Researcher: The target is the glutaredoxin domain of monothiol glutaredoxin-S11 from rice, Oryza sativa subsp. japonica.

Target sequence: NKRLEQLVNSHPVFLFMKGTPEQPRCGFSRKVVDVLKQEGVEFGSFDILTDNDVREGMKKFSNWPTFPQLYCKGELLGGCDIVIAMHESGELKDVFKEHNIPL

Starting minibinder, 92 residues: GEEELIEELREELREALEERREDMKHPFFEGFTEQDILDHFQDYLDTAYEEAKDTASEEEIREIFRELLKAFIEHFDRKYEAGKAEEAARSQ

Predicted complex (target, then binder):
Amino acid sequence: NKRLEQLVNSHPVFLFMKGTPEQPRCGFSRKVVDVLKQEGVEFGSFDILTDNDVREGMKKFSNWPTFPQLYCKGELLGGCDIVIAMHESGELKDVFKEHNIPL
Amino acid sequence: GEEELIEELREELREALEERREDMKHPFFEGFTEQDILDHFQDYLDTAYEEAKDTASEEEIREIFRELLKAFIEHFDRKYEAGKAEEAARSQ
């Protein structure tokens, strides 16, 4: 669990995903990457396909069974559907502003 | 066992997605493959199995999995209906 907390907190905005931002391996992960690029936010990422311990550990850590999982300042914002909805409503930008995330 | 059940449910999901092939052309589903959706569903199944395997009977696990499949399909149907309503509003 210490490693998972270190990963989550390694960048103010952090994405656990299938694949990498350059080569997403799942459409759900790709859509979240696209949203973050549209918002103009810098983010860290972890390809959970490369480490099953992280993949299974993050499900328990977050109490959220699927990927992607987007974190801001160590707190889960949500998966693909939630992040897209927040982006479309403008709420995602508000959350980033509230946490002083450079846009 | 559970492997056979999981494969049966994946096939049922595959069939449900085929029935919705025209609906999946909707922008909500742009960029998603059948495999993406099946892999996503598999994450739900794996989590449910791990939570239930030590305390639930095989029959109880089967029911849990079928309820997950039903909820999963209903979620996609709700996304389609929401997107369809939004598309219609833009066309006006």

What is the site like?

Modeller: On the target, Cys26, Gly27, Phe28, Pro65 and Thr66 offer packing surfaces, while Lys18, Lys31, Arg55, Lys59 and Asp81 supply charges. The binder meets them with a loop and its second and third helices. All structures and binding effects here are inferred by computation, not observed.

Researcher: Is this binder improved by Phe32→Trp in its loop?

Modeller: It appears not; predicted binding worsens. Phe32 rests against target Gly27, Phe28 and Lys31, whereas the tryptophan variant cannot be placed reliably. The larger ring may not fit there.

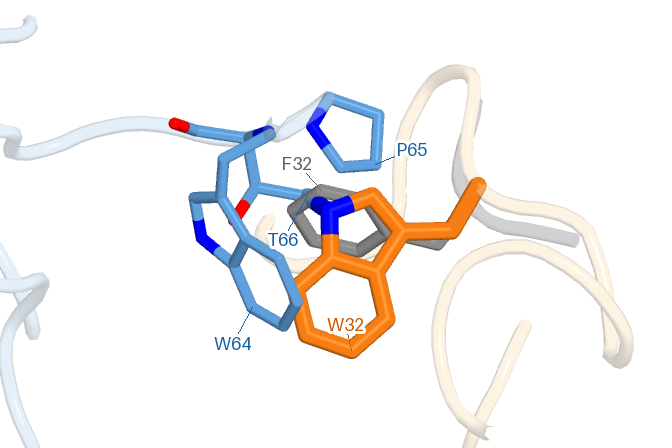
Phe32→Trp near target Trp64, Pro65 and Thr66, with the old binder overlaid on the new pose, the old side chain gray, the new one orange and target residues blue. Here and below, any dashes link polar atoms that lie close in one sampled model; a bond that most other predictions lack is treated as absent in the text.

Researcher: How would you classify Asp46→Glu in helix 2: affinity-enhancing, affinity-reducing or neutral?

Modeller: Affinity-enhancing, by prediction. Aspartate only grazes target Lys59, but glutamate, one carbon longer, forms a salt bridge with it. That seems to outweigh the like charge of nearby target Glu56. Glu46 enters the working design, the base for each new variant.

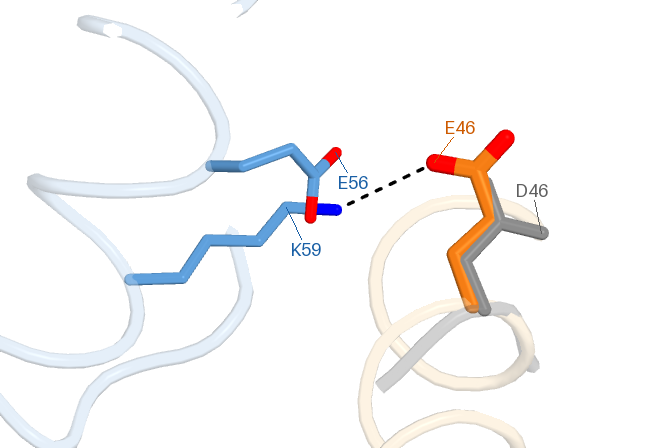
Asp46→Glu with target Glu56 and Lys59.

Researcher: What does Tyr44→Ser in helix 2 do to complex formation?

Modeller: It is predicted to be strongly disfavoured. Tyr44 lies against target Pro65 and Thr66, and with serine no dependable pose emerges. A small polar side chain probably leaves that surface uncovered.

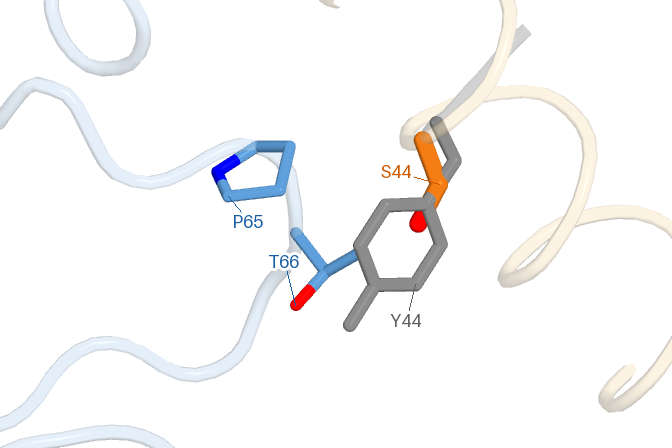
Tyr44→Ser with target Pro65 and Thr66.

Researcher: Is His40→Ile in helix 2, with Phe76→Val in helix 3, harmful or helpful?

Modeller: Very harmful, the predictions suggest. His40 contacts target Phe28 and Thr66 and hydrogen-bonds to the backbone of target Phe67, while Phe76 just brushes target Phe28. The variant's placement is uncertain. Isoleucine cannot make that hydrogen bond, though either swap could be responsible.

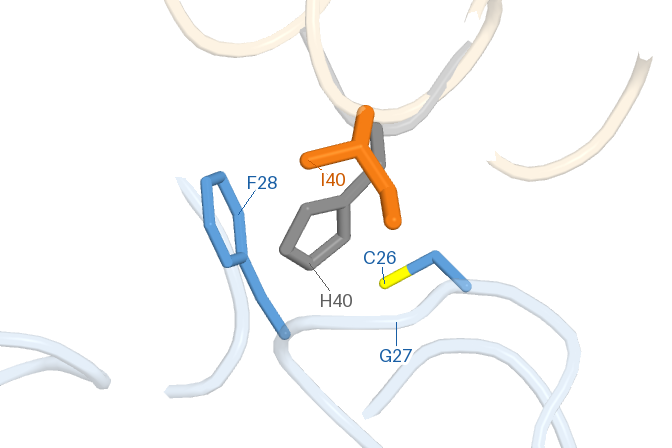
His40→Ile near target Cys26, Gly27 and Phe28, with the old binder overlaid on the new pose.

Researcher: Suppose someone swaps in Phe32→Ile and Tyr44→Ile. Would that be an upgrade for binding?

Modeller: Yes, a large predicted upgrade. Ile32 still meets target Gly27, Phe28 and Lys31, and Ile44 still meets target Pro65 and Thr66. The binder's own Phe28 and Ile37 now reach target Phe28, and binder Phe28 gains a backbone hydrogen bond to target Lys31. Compact hydrophobic side chains may let the surfaces settle together, but neither swap can be credited alone. Both join the working design.

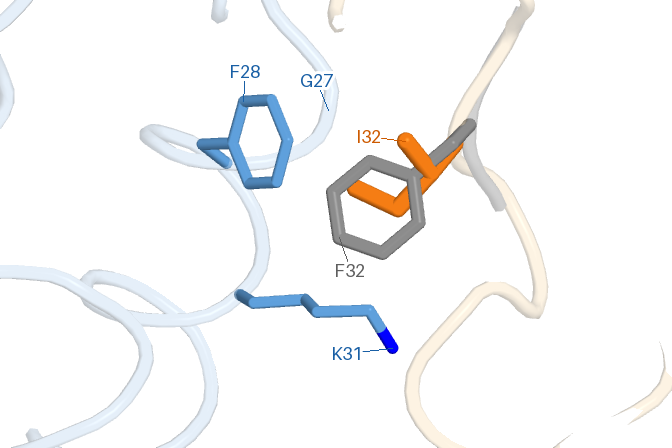
Phe32→Ile with target Gly27, Phe28 and Lys31.

Researcher: Does Ile37→Phe with Glu51→Lys, both in helix 2, improve binding, or is it a liability?

Modeller: Neither; it is modelled as about neutral. Phe37 keeps the contact with target Phe28, and Lys51 adds a hydrogen bond to target Asn63. However, binder Phe28 loses its hold on target Phe28 and Lys31, and Ile32 leaves target Gly27. Gains and losses may cancel, and neither swap is kept.

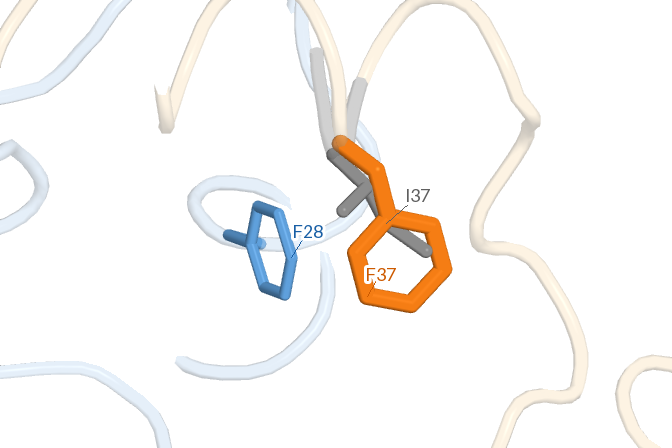
Ile37→Phe with target Phe28.

Researcher: Is the binder improved by His40→Leu alone?

Modeller: It appears not; computed binding weakens. Leucine still sits against target Phe28 and Thr66, but Ile37 loses contact with target Phe28, and binder Phe28 loses its backbone bond to target Lys31. Position 40 may need polarity as well as bulk.

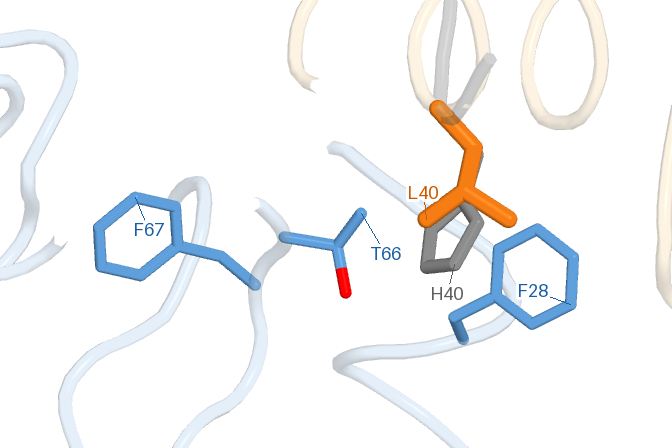
His40→Leu with target Phe28, Thr66 and Phe67.

Researcher: Is Glu30→Gly in the loop affinity-enhancing, affinity-reducing or neutral?

Modeller: Affinity-reducing, as modelled. The backbone hydrogen bond to target Lys31 survives, but binder Phe28 and Ile37 come away from target Phe28, and binder Lys79 loses its salt bridge to target Asp81. Glycine may make the loop too flexible.

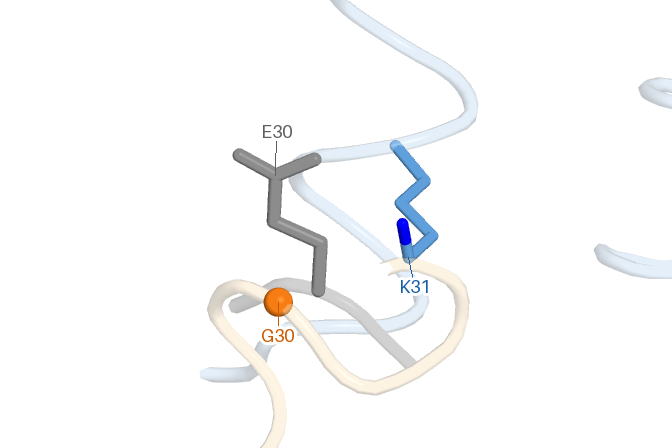
Glu30→Gly with target Lys31.

Researcher: What is the outlook for complex formation with Ile37→Phe and, in helix 3, Phe72→Tyr?

Modeller: It is predicted to be essentially unaffected. Phe37 meets target Phe28 as isoleucine does, and Tyr72 skims the same ring, where Phe72 has no steady contact. His40 gains a hydrogen bond to target Thr66, but binder Phe28 again lets go of target Phe28 and Lys31. The working design stands.

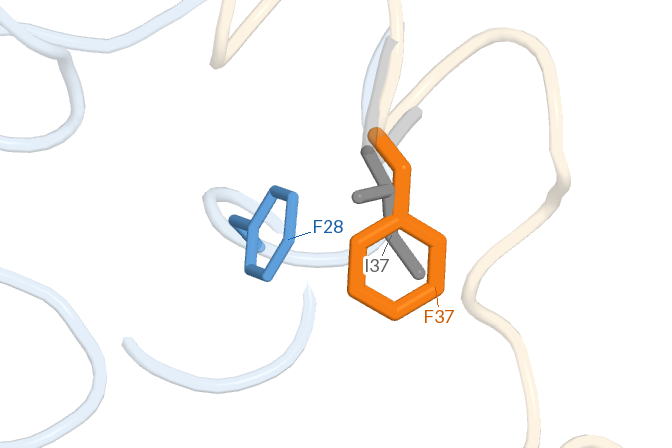
Ile37→Phe beside target Phe28.

Researcher: Is Lys25→Glu in helix 1, together with His40→Glu, harmful or helpful?

Modeller: Harmful, going by the prediction. Position 25 makes no lasting target contact either way. Glu40 retains the packing against target Phe28 and Thr66, but the same neighbouring contacts disappear as with leucine. A negative charge may suit this spot poorly, although the pairing leaves that unproven.

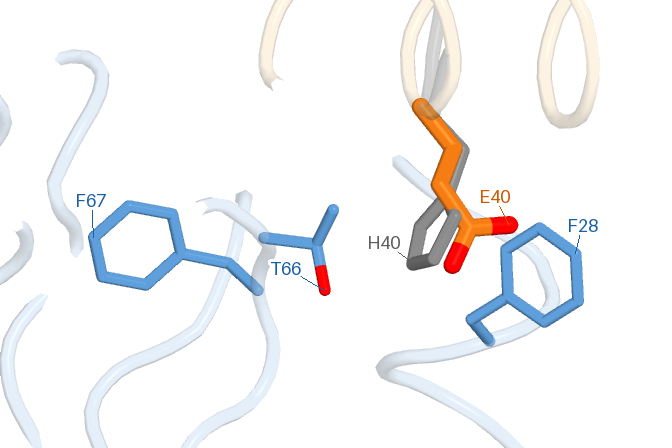
His40→Glu with target Phe28, Thr66 and Phe67.

Researcher: Suppose helix 2 carries Gln35→Glu and Thr47→Ser. Is that an upgrade?

Modeller: No, more of a wash in predicted binding. Neither residue at 35 steadily engages the target. Thr47 rests on target Pro65, whereas serine only brushes target Pro65 and Lys59, and Lys79 loses its bridge to target Asp81. The contacts don't explain why this costs so little. Neither swap is kept.

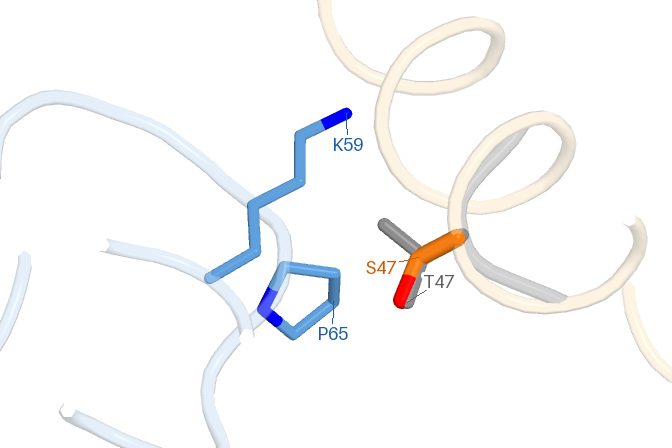
Thr47→Ser with target Lys59 and Pro65.

Researcher: Does Asp23→Ala in helix 1, with Phe28→Val in the binder's loop, improve binding, or is it a liability?

Modeller: It improves predicted binding. Position 23 has no stable target contact before or after. Binder Phe28 touches target Phe28, Cys80, Asp81 and Ile84 and makes a backbone bond to target Lys31; valine holds none of these, and Ile37 also leaves target Phe28. The contacts don't account for the gain, though alanine's preference for helices might contribute. Both swaps enter the working design.

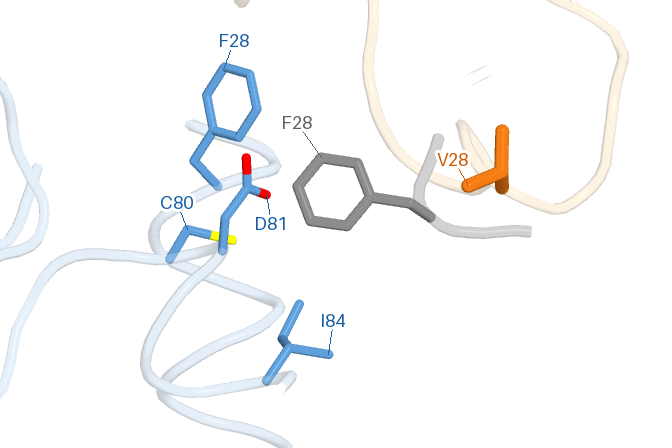
Binder Phe28→Val with target Phe28, Cys80, Asp81 and Ile84.

Researcher: Is the binder improved by Glu30→Gly plus Thr47→Val?

Modeller: It appears not; binding is expected to worsen. Gly30 keeps the backbone bond to target Lys31, Val47 contacts target Lys59 as well as Pro65, and binder Gly31 gains a backbone bond to target Arg30. Those contacts don't explain the decline, but glycine is the likelier cause, given its earlier result alone.

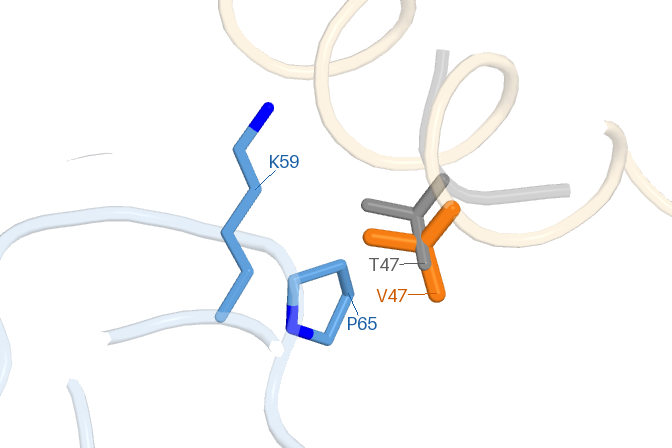
Thr47→Val with target Lys59 and Pro65.

Researcher: How would you classify the effect of Glu30→Trp on affinity?

Modeller: Roughly neutral, by prediction. The backbone bond to target Lys31 persists, although Asp43 stops touching target Thr66. Position 30 seems to work through its backbone, which would explain why a very different side chain is tolerated while flexible glycine is not. Glu30 stays.

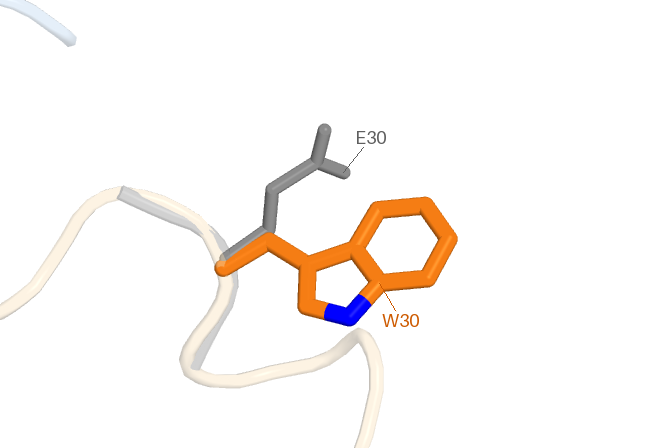
Glu30→Trp, with no target residue near enough to draw.

Researcher: How do Ile32→Met and His40→Leu together affect complex formation?

Modeller: It is predicted to be heavily disfavoured. Ile32 and His40 both lean on target Phe28, and with both replaced there is no trustworthy pose. Leucine is already unfavourable alone; flexible methionine may add to the damage, but its share is not isolated.

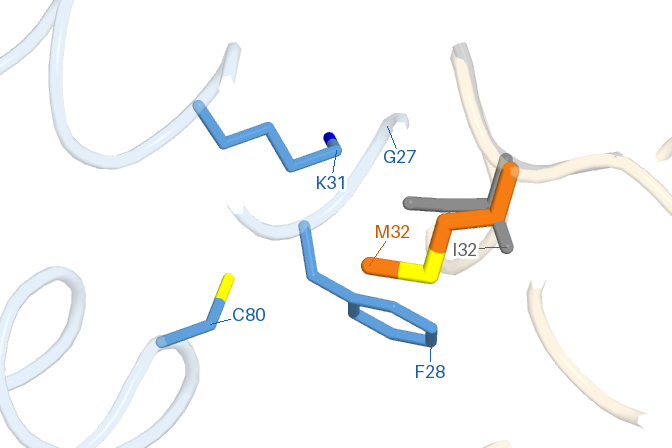
Ile32→Met with target Gly27, Phe28, Lys31 and Cys80.

Researcher: Is His40→Gln harmful or helpful?

Modeller: Neither, as far as the prediction goes. Glutamine preserves the packing against target Phe28 and Thr66, while Asp43 trades its contact with target Thr66 for a backbone hydrogen bond to target Lys59. Like histidine, glutamine can offer hydrogen bonds without a charge, which may distinguish it from leucine, isoleucine and glutamate. His40 stays.

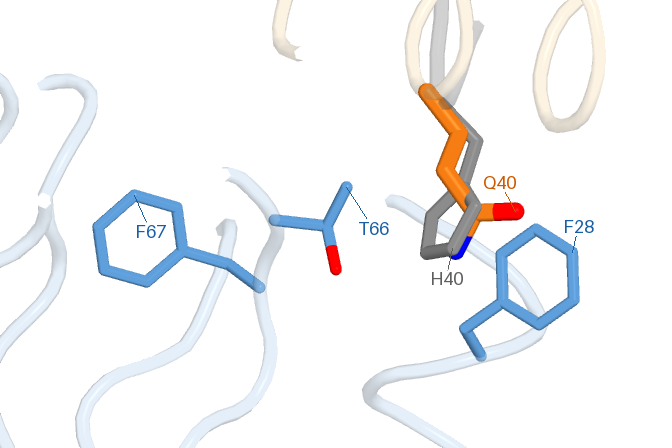
His40→Gln with target Phe28, Thr66 and Phe67.

Researcher: Which design comes out best overall?

Modeller: The one carrying Asp23→Ala, Phe28→Val, Phe32→Ile, Tyr44→Ile and Asp46→Glu. It is predicted to bind far better than the start, with a confidently modelled interface.

Final sequence: GEEELIEELREELREALEERREAMKHPVFEGITEQDILDHFQDILETAYEEAKDTASEEEIREIFRELLKAFIEHFDRKYEAGKAEEAARSQ

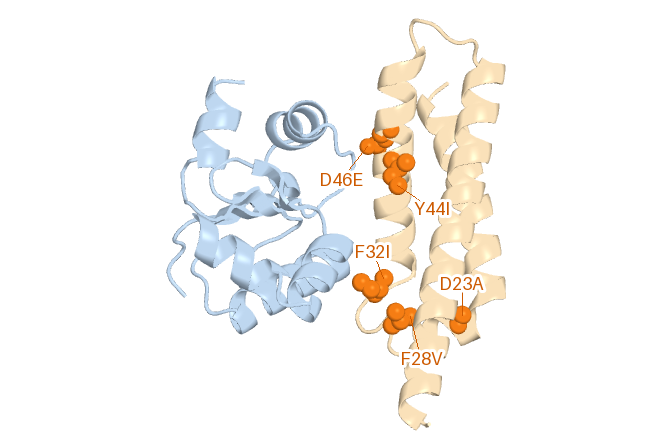
The whole final complex, with the target pale blue, the binder pale orange and side chains that differ from the start as orange spheres.

Researcher: What does this target want from a binder?

Modeller: The predictions favour compact hydrophobic side chains at binder positions 32 and 44, with the isoleucine pair covering target Gly27, Phe28, Lys31 and Thr66. Position 40 does best with a polar, uncharged residue, histidine or glutamine.

Acidic side chains suit the target's basic patch: Asp43 bridges to target Lys18, Arg55 and Lys59, and Glu46 has the length to reach Lys59 too. Binder Asp36 bonds to the backbone of target Gly27, Thr47 rests on target Pro65, and His75 and Lys79 engage target Asp81, though no variant tests these four individually.

The predictions argue against tryptophan at 32, serine at 44, glycine at 30, and leucine or, less certainly, isoleucine or glutamate at 40. Nor do they reward contacts for their own sake, since the best design gives up those of binder Phe28.